Substitutions in an antibody Fv against a retropepsin domain protein

The target is the retropepsins domain-containing protein of Bacteroidetes bacterium RIFCSPLOWO2_12_FULL_37_12.

Target sequence: MKPVIPVKIISLNNTTSEVNAVFDTGSYYTIIRTDKLPPDTQIIKNHKTFRTANKQGGLTIFGETILIIQIGKKRVDDKVLVSAELGSEMLIGAKTMQSWDISIINTNGKTKINVAHDMRDPEITEVD

Starting Fv and first reference, numbered sequentially along each chain: VH: EVQLVESGGGLVKPGGSLKLSCTASGFNFSLINMSWVRQTPEKRLEWVAFISKDGEHIYYPDTVKGRFTISRDNAENTLYLQMSSLKSEDTAIYYCAREYVIFPGYWGLGTTLTVSS VL: DIQMTQSPSSLSASLGGRVTITCKASQDIHKALAWYQHKPGKGPRLLIHYANQLVPGIPSRFSGSGSGRDYSFSISNLEPEDVATYYCLQALDDDSFGAGTKLELK

Structure prediction before any mutation:
């Protein structure tokens, strides 16, 4: 069963929206429905020269953007594909989940999303 | 308040060149994709150019490709359209527009280019 | 190139009435469609994006619908300030506009 939880979406222009996100390991990329993008979100539109990039899992993809996804108090970011044809408001794909060690935990009939890393907890080692 | 002010229009002979400017204020220009769109004397609207906020993605329709160059100076909050090899078909009111997701959103008042012998 | 066929080219309607304008795309554009209002001496104004989503600040008497190749735009409760030319735009591939519809009040 694919868990659905509310998340806050933040554009790089600091505009926001709130969506019910489906965590779906069957989707490699994270995808948002166009009507759920934060206001004035800027995207890189697909160009006809790259027609094969216009489809993902049978969905027409208008383009891509980078979004911050706030899950509870945790913030992650990733490339997000944009489609008007998505049945849900947003899908969180396997790439995003692997990048941030996001896991789905099922206990006592309840589904919980665990976010192991976020933008405030980078593993950065500087060498002088 | 959002403002887009186009300038640089005028009368040019066929084969000539002209550079349009669009000065932006009231928003963070460096975070916003921009377009040029023109209105012909027949009142048709035609998309002319697109530039991403960082200048790394630039698109043109075939009708102007190779003759027009869109550019931006984010430090000066200014969008440009360099036009060369101008034809009578290029006569139009030229609007700059900030993108609203995938659509031209807020548009300026326009500047008029007339290409006439 | 995706061609947009907009109709009618002009119409006249009574104050308080309702009008409908249509656009047909040469191929499925997957709701990548916007509607604009254009008045002389001003830049076009984006009213509706993604076929049916009202832009913030636009009165709710404006509406849009459609999918695939077939899209409609309606104005209800017509007011004097609605006198303008209206355009559809597809943005699936290399933006292209319909030819426009000039609206006048009787």
């Amino acid at each position: 069963m694919k868990p659905v939880i509310p998340v806050k979406i933040i554009s790089l222009n600091n505009t926001t929206s709130e969506v019910n996100a489906v965590f779906d390991t069957g989707s490699y990329y994270t995808i948002i429905r166009t009507d759920k993008l934060p206001p004035d979100t800027q995207i890189i539109k697909n160009h006809k020269t790259f027609r094969t990039a216009n489809k993902q899992g049978g969905l027409t993809i208008f383009g891509e953007t980078i979004l911050i996804i706030q899950i509870g108090k945790k913030r992650v970011d990733d490339k997000v594909l944009v489609s008007a044809e998505l049945g849900s408001e947003m899908l969180i794909g396997a790439k995003t989940m692997q990048s941030w060690d996001i896991s789905i935990i099922n206990t006592n009939g309840k589904t919980k999303i665990n976010v192991a890393h976020d933008m405030r907890d980078p593993e950065i080692t500087e060498v002088d | 308040e959002v403002q887009l002010v186009e300038s640089g229009g005028g009368l040019v002979k066929p084969g000539g060149s002209l550079k349009l400017s669009c000065t932006a204020s009231g928003f963070n220009f460096s975070l916003i994709n921009m377009s040029w769109v023109r209105q012909t004397p027949e009142k048709r609207l035609e998309w002319v150019a697109f530039i991403s906020k960082d200048g790394e993605h630039i698109y043109y329709p075939d009708t102007v490709k190779g003759r027009f160059t869109i550019s931006r100076d984010n430090a000066e909050n200014t969008l440009y359209l360099q036009m060369s090899s101008l034809k009578s078909e290029d006569t139009a009111i030229y609007y700059c527009a900030r993108e609203y997701v995938i659509f031209p959103g807020y548009w300026g008042l326009g500047t008029t280019l007339t290409v006439s012998s | 190139d995706i061609q947009m066929t907009q109709s009618p080219s002009s119409l006249s309607a009574s104050l308080g009435g309702r009008v409908t304008i249509t656009c047909k795309a040469s191929q499925d554009i997957h709701k990548a469609l916007a509607w604009y209002q254009h008045k002389p001496g001003k830049g076009p104004r984006l009213l509706i994006h993604y076929a049916n989503q009202l832009v913030p600040g636009i009165p709710s008497r404006f509406s849009g619908s459609g999918s695939g190749r077939d899209y409609s735009f309606s104005i209800s409760n017509l007011e004097p300030e609605d006198v303008a030319t209206y355009y559809c735009l597809q943005a699936l591939d290399d933006d292209s506009f319909g030819a426009g519809t000039k609206l006048e009040l009787k």

All structures and binding outcomes here are computed predictions, not measurements.

Round 1. What follows from I to M at heavy-chain position 102, in CDR-H3? Result: Predicted affinity is higher, and this design becomes the reference. Like isoleucine, methionine packs against target K45 and F62 and hydrogen-bonds to K45 through its backbone, but it loses target I43. Its flexible side chain may fit better, though the contacts do not explain the gain.

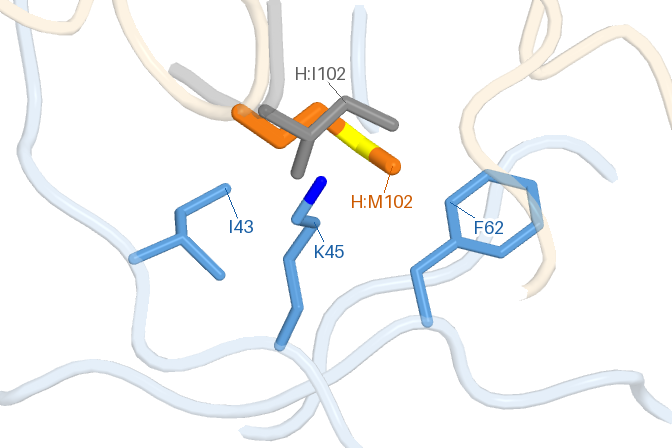
Heavy-chain I to M at position 102 beside target I43, K45 and F62, with the old side chain gray, the new one orange and target residues blue. The close-ups each come from a single predicted structure, whose polar contacts are dashed; some don't hold up in repeat predictions, and the text doesn't count them.

Round 2. What about Y to N at light-chain position 50, with D to Q at light-chain position 94? Result: Predicted affinity is about level, so the reference stays. In CDR-L2, asparagine meets target T34 as tyrosine does. In CDR-L3, either residue at 94 only grazes target H47.

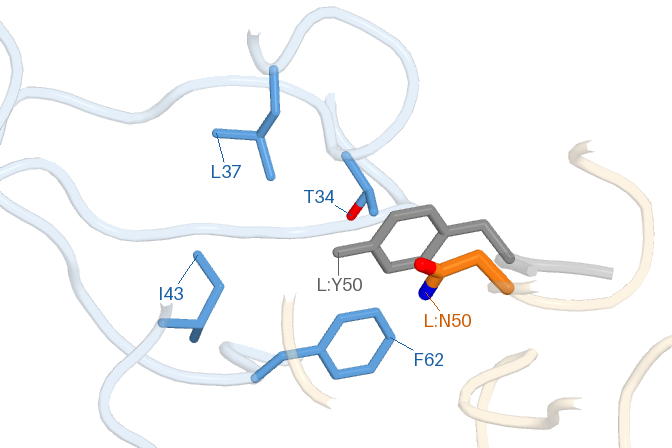
Light-chain Y to N at position 50, with target T34, L37, I43 and F62.

Round 3. How do K to E at light-chain position 31 and D to G at light-chain position 95 fare? Result: The pair is predicted to be tolerated, leaving the reference unchanged. Position 31 loses a faint touch on target A84, and glycine gives up a salt bridge to target K45. New heavy-chain packing on target I43, I44 and H47 may compensate.

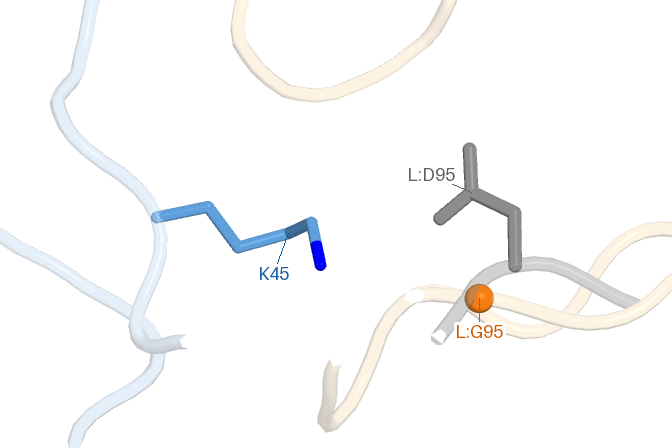
Light-chain D to G at position 95, with target K45.

Round 4. What happens with N to Y at heavy-chain position 33 and L to A at light-chain position 92? Result: The design is predicted to bind more weakly and is dropped. In CDR-H1, tyrosine lies against target Q42, I43 and I44 but lacks asparagine's hydrogen bond to the I43 backbone. Alanine scarcely reaches target F62, which leucine covers. Either loss could be responsible.

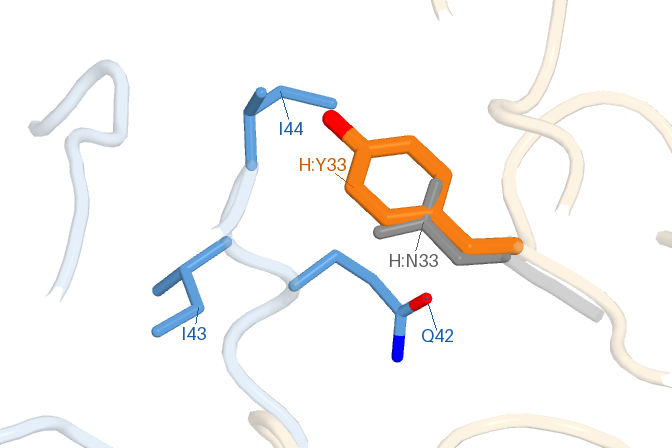
Heavy-chain N to Y at position 33, with target Q42, I43 and I44.

Round 5. Does CDR-L3 respond to A to P at light-chain position 91 and D to S at light-chain position 94? Result: The design matches the reference in silico and is not kept. Before and after, these positions only brush target K45 and H47 respectively, so little seems to be at stake.

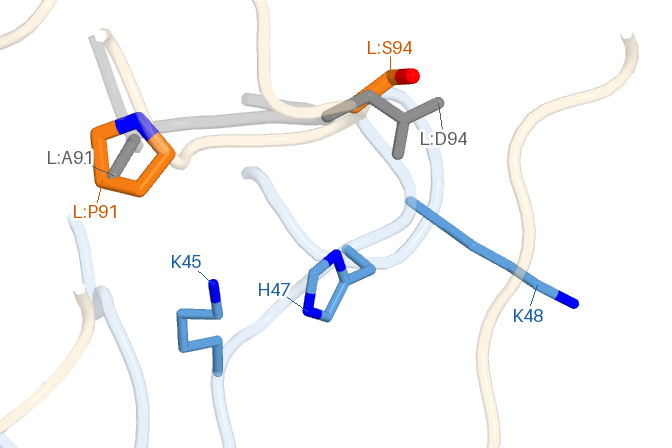
Light-chain A to P at position 91 and D to S at position 94, with target K45, H47 and K48.

Round 6. What comes of I to F at heavy-chain position 32 and H to Y at light-chain position 30? Result: Predicted binding holds steady, and the reference stands. Phenylalanine extends the packing on target Q42 to D40. Tyrosine still rests on target T60, F62 and E85 but loses histidine's hydrogen bonds to T60 and E85. Gain and loss may cancel.

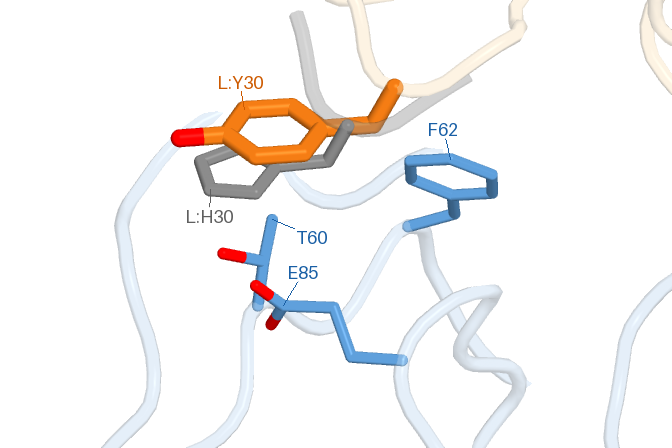
Light-chain H to Y at position 30, with target T60, F62 and E85.

Round 7. How does H to L at heavy-chain position 57, in CDR-H2, compare? Result: It underperforms in silico and is discarded. Both side chains contact target I44, while light-chain H30 stops packing on target E85. The flat, polar ring may suit this spot better, but the contacts give no clear reason.

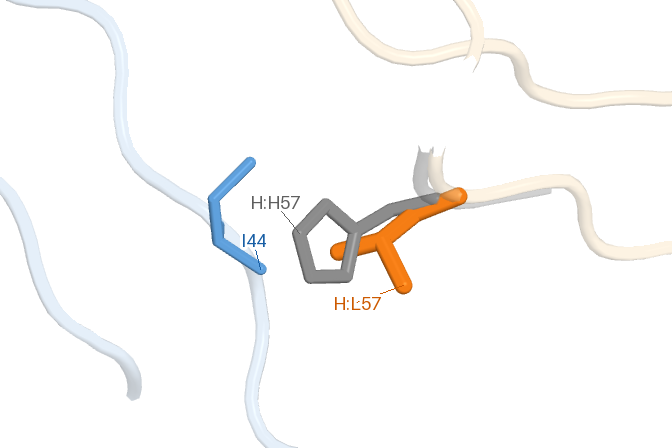
Heavy-chain H to L at position 57, with target I44.

Round 8. And G to S at heavy-chain position 55, in the same loop? Result: The substitution is predicted to be neutral and is not retained. Neither residue makes lasting contact with the target, which probably explains the indifference.

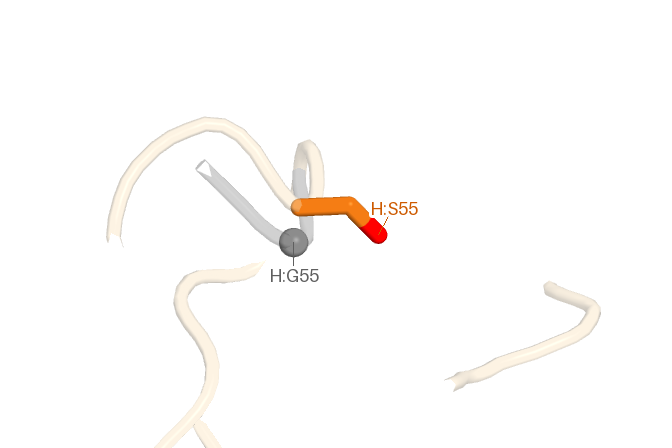
Heavy-chain G to S at position 55, with no target residue near enough to draw.

Round 9. What do Y to R at light-chain position 50 and A to E at light-chain position 91 bring? Result: Predicted affinity is lower, so the reference remains. Arginine keeps the packing on target T34 and adds a hydrogen bond to its backbone. Glutamate forms a salt bridge with target K45, which alanine barely reaches, while heavy-chain M102 loses its backbone bond to that lysine. Shedding water from the new charges may cost more than their contacts repay.

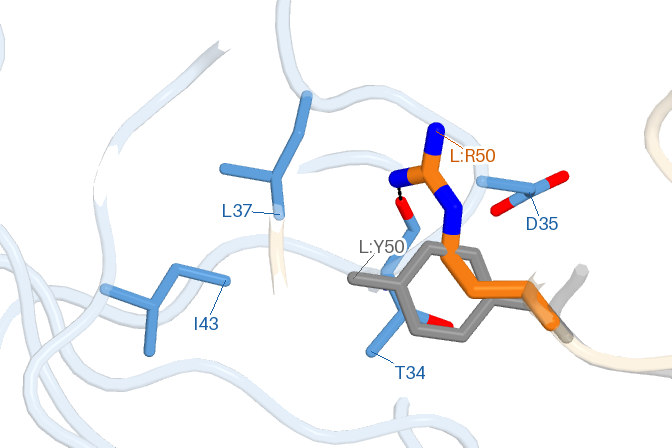
Light-chain Y to R at position 50, with target T34, D35, L37 and I43.

Round 10. What is the effect of A to P at light-chain position 32, in CDR-L1? Result: It is predicted to be damaging and is left behind. Both residues sit against target F62, so the contacts offer no explanation. Proline restricts the backbone and removes its amide hydrogen, which may strain the loop.

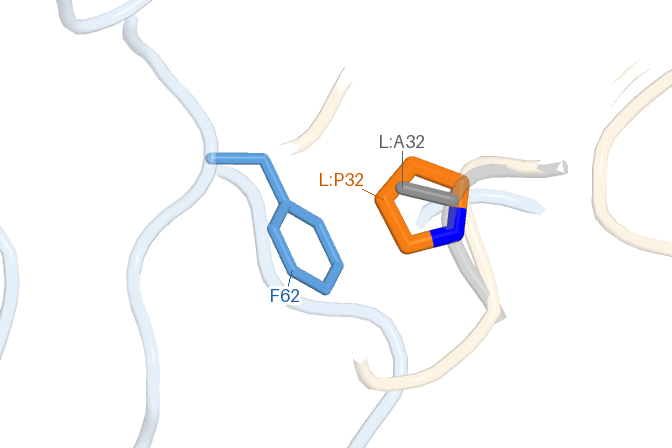
Light-chain A to P at position 32, with target F62.

Round 11. How does V to Q at heavy-chain position 101, in CDR-H3, fare? Result: The design is predicted to bind far more tightly and becomes the reference. Glutamine keeps valine's packing on target I43 and its backbone pairing with target T41. It also reaches target L37 and hydrogen-bonds to the backbone of target P38. A slender side chain with a polar tip seems to suit this loop. Meanwhile, light-chain A91 replaces heavy-chain M102 in making a backbone bond to target K45.

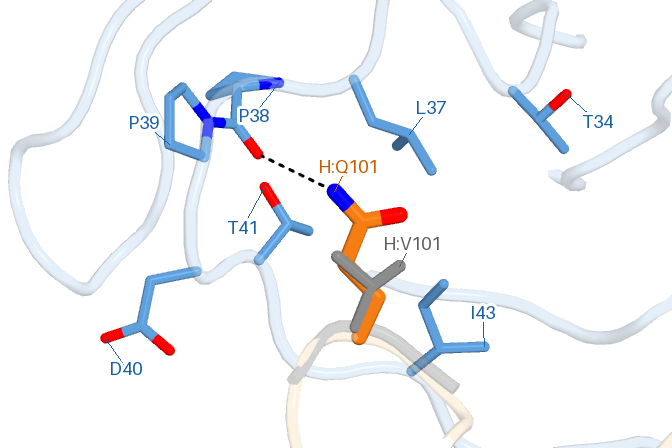
Heavy-chain V to Q at position 101, with target T34, L37, P38, T41 and I43 among the residues drawn.

Round 12. What about Q to M at light-chain position 53, in CDR-L2? Result: Predicted affinity hardly moves, and the reference is kept. Both side chains lean on target D35, suggesting that this contact does not need glutamine's amide.

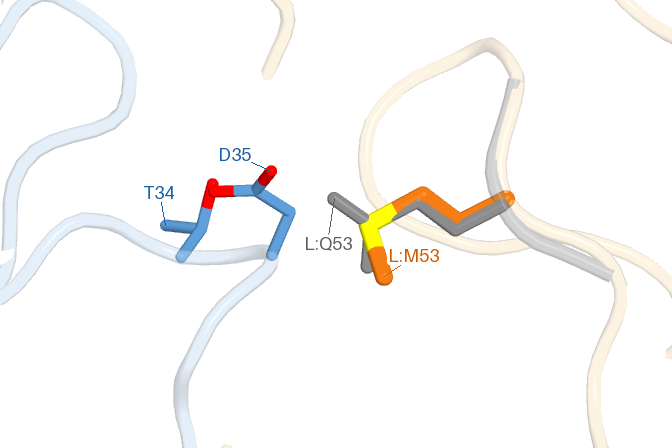
Light-chain Q to M at position 53, with target T34 and D35.

Round 13. What follows from Q to W at heavy-chain position 101? Result: The design is predicted to bind far more weakly and is dropped. Tryptophan preserves the bonds to target P38 and T41, adds backbone pairing with target I43, and packs on target T34, L37 and D40. However, it stops packing on I43, light-chain Q53 leaves target D35, and light-chain A91 and D93 lose their backbone bonds to target K45. The bulky ring probably displaces the light chain.

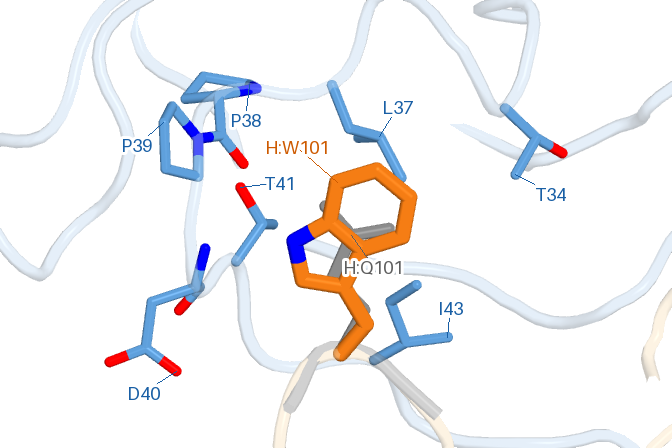
Heavy-chain Q to W at position 101, with target T34, L37, P38, D40, T41 and I43 among the residues drawn.

Round 14. How does Y to L at heavy-chain position 59, in CDR-H2, compare? Result: It is predicted to be tolerated, without displacing the reference. Leucine takes over tyrosine's packing on target H47, although heavy-chain F50 slips off target I44. An aromatic ring appears optional here.

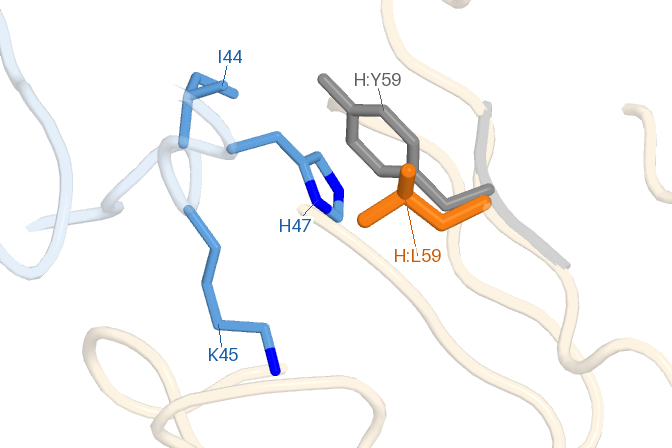
Heavy-chain Y to L at position 59, with target I44, K45 and H47.

Round 15. What happens with K to L at heavy-chain position 53 and K to G at light-chain position 31? Result: The pair outperforms the reference in silico and is carried forward. In CDR-H2, lysine only skims target L12, whereas leucine settles against target Q42. Light-chain position 31 grazes target F62 either way. Elsewhere, heavy-chain L31 gains a backbone bond to target N13, heavy-chain W47 meets target H47, and heavy-chain D62 forms a salt bridge with target K48. Better packing or less positive charge may help, but neither substitution is tested alone.

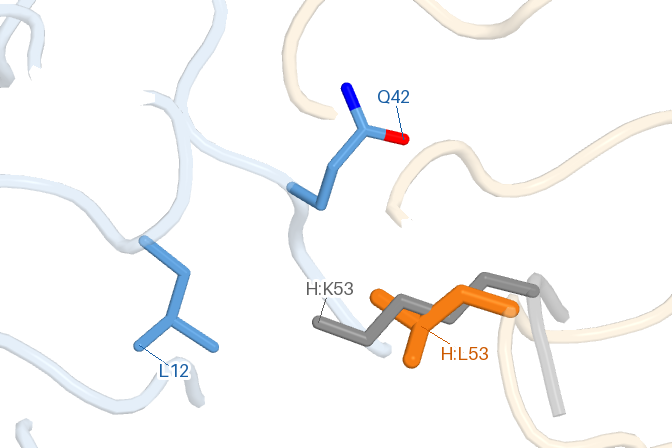
Heavy-chain K to L at position 53, with target L12 and Q42.

Round 16. What comes of N to D at heavy-chain position 33 and Y to V at light-chain position 50? Result: Predicted affinity is much lower, and the reference stands. Aspartate keeps the contacts with target Q42 but loses the bond to the target I43 backbone, plausibly because it cannot donate a hydrogen as asparagine does. Valine reaches target T34 but not F62. Light-chain A91 and D93 also lose their backbone bonds to target K45. The two substitutions' effects cannot be separated.

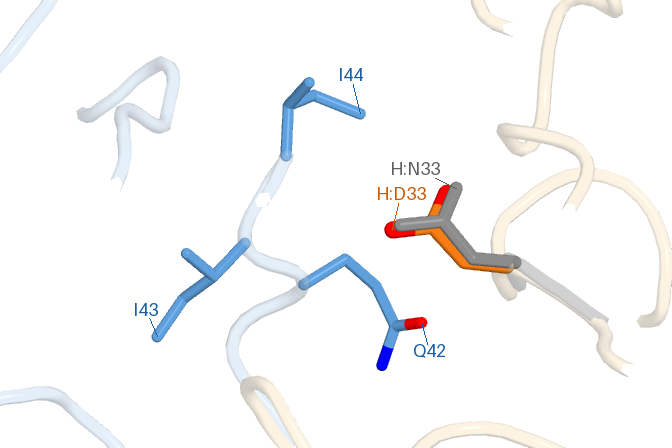
Heavy-chain N to D at position 33, with target Q42, I43 and I44.

Round 17. What does E to M at heavy-chain position 99, in CDR-H3, do? Result: Predicted binding is essentially unchanged, so the reference stays. Both residues hydrogen-bond to target Q42 through their own backbone, which probably makes the side chain secondary.

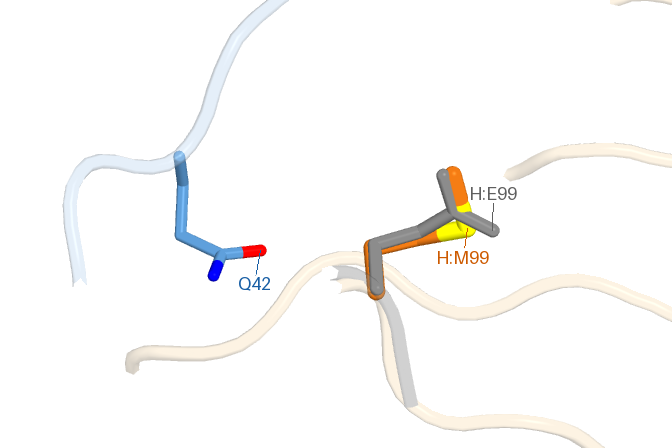
Heavy-chain E to M at position 99, with target Q42.

The best design is the round 15 reference, predicted to bind far more tightly than the start, with a confidently modeled interface. It carries heavy-chain L53, Q101 and M102 and light-chain G31.

Final sequence: VH: EVQLVESGGGLVKPGGSLKLSCTASGFNFSLINMSWVRQTPEKRLEWVAFISLDGEHIYYPDTVKGRFTISRDNAENTLYLQMSSLKSEDTAIYYCAREYQMFPGYWGLGTTLTVSS VL: DIQMTQSPSSLSASLGGRVTITCKASQDIHGALAWYQHKPGKGPRLLIHYANQLVPGIPSRFSGSGSGRDYSFSISNLEPEDVATYYCLQALDDDSFGAGTKLELK

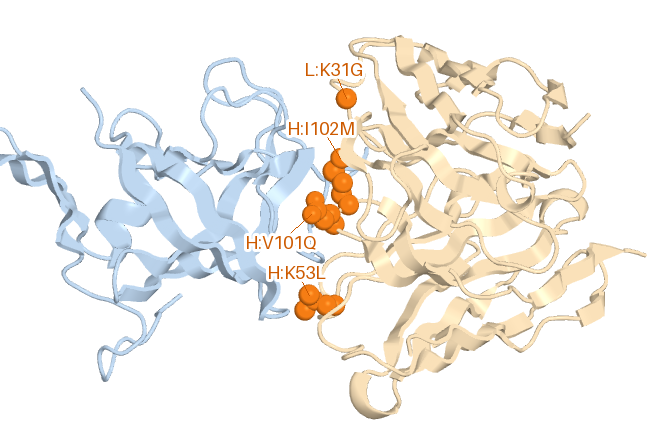
The final complex, with the target pale blue, the binder pale orange and the side chains that differ from the start as orange spheres.

What does this target want from a binder? The predictions favor a close fit along the target loop from L37 to K48, with hydrogen bonds to its backbone. At heavy-chain position 101 they prefer slender, polar glutamine to valine or tryptophan, and at 102, methionine to isoleucine. They favor keeping heavy-chain N33 as a likely donor to target I43 and heavy-chain H57 against target I44. Heavy-chain L53 is favored together with light-chain G31.

Around target F62, the modeled interface relies on packing from light-chain H30, A32, Y50 and L92, while the backbone of light-chain A91 and D93 holds target K45. Heavy-chain positions 55, 59 and 99 and light-chain positions 53 and 94 accept the alternatives tried. The predictions argue against tryptophan's bulk at heavy-chain 101, leucine at heavy-chain 57, proline at light-chain 32, and paired new charges at light-chain 50 and 91. Both designs that replace heavy-chain N33 are also disfavored, although each carries a second substitution.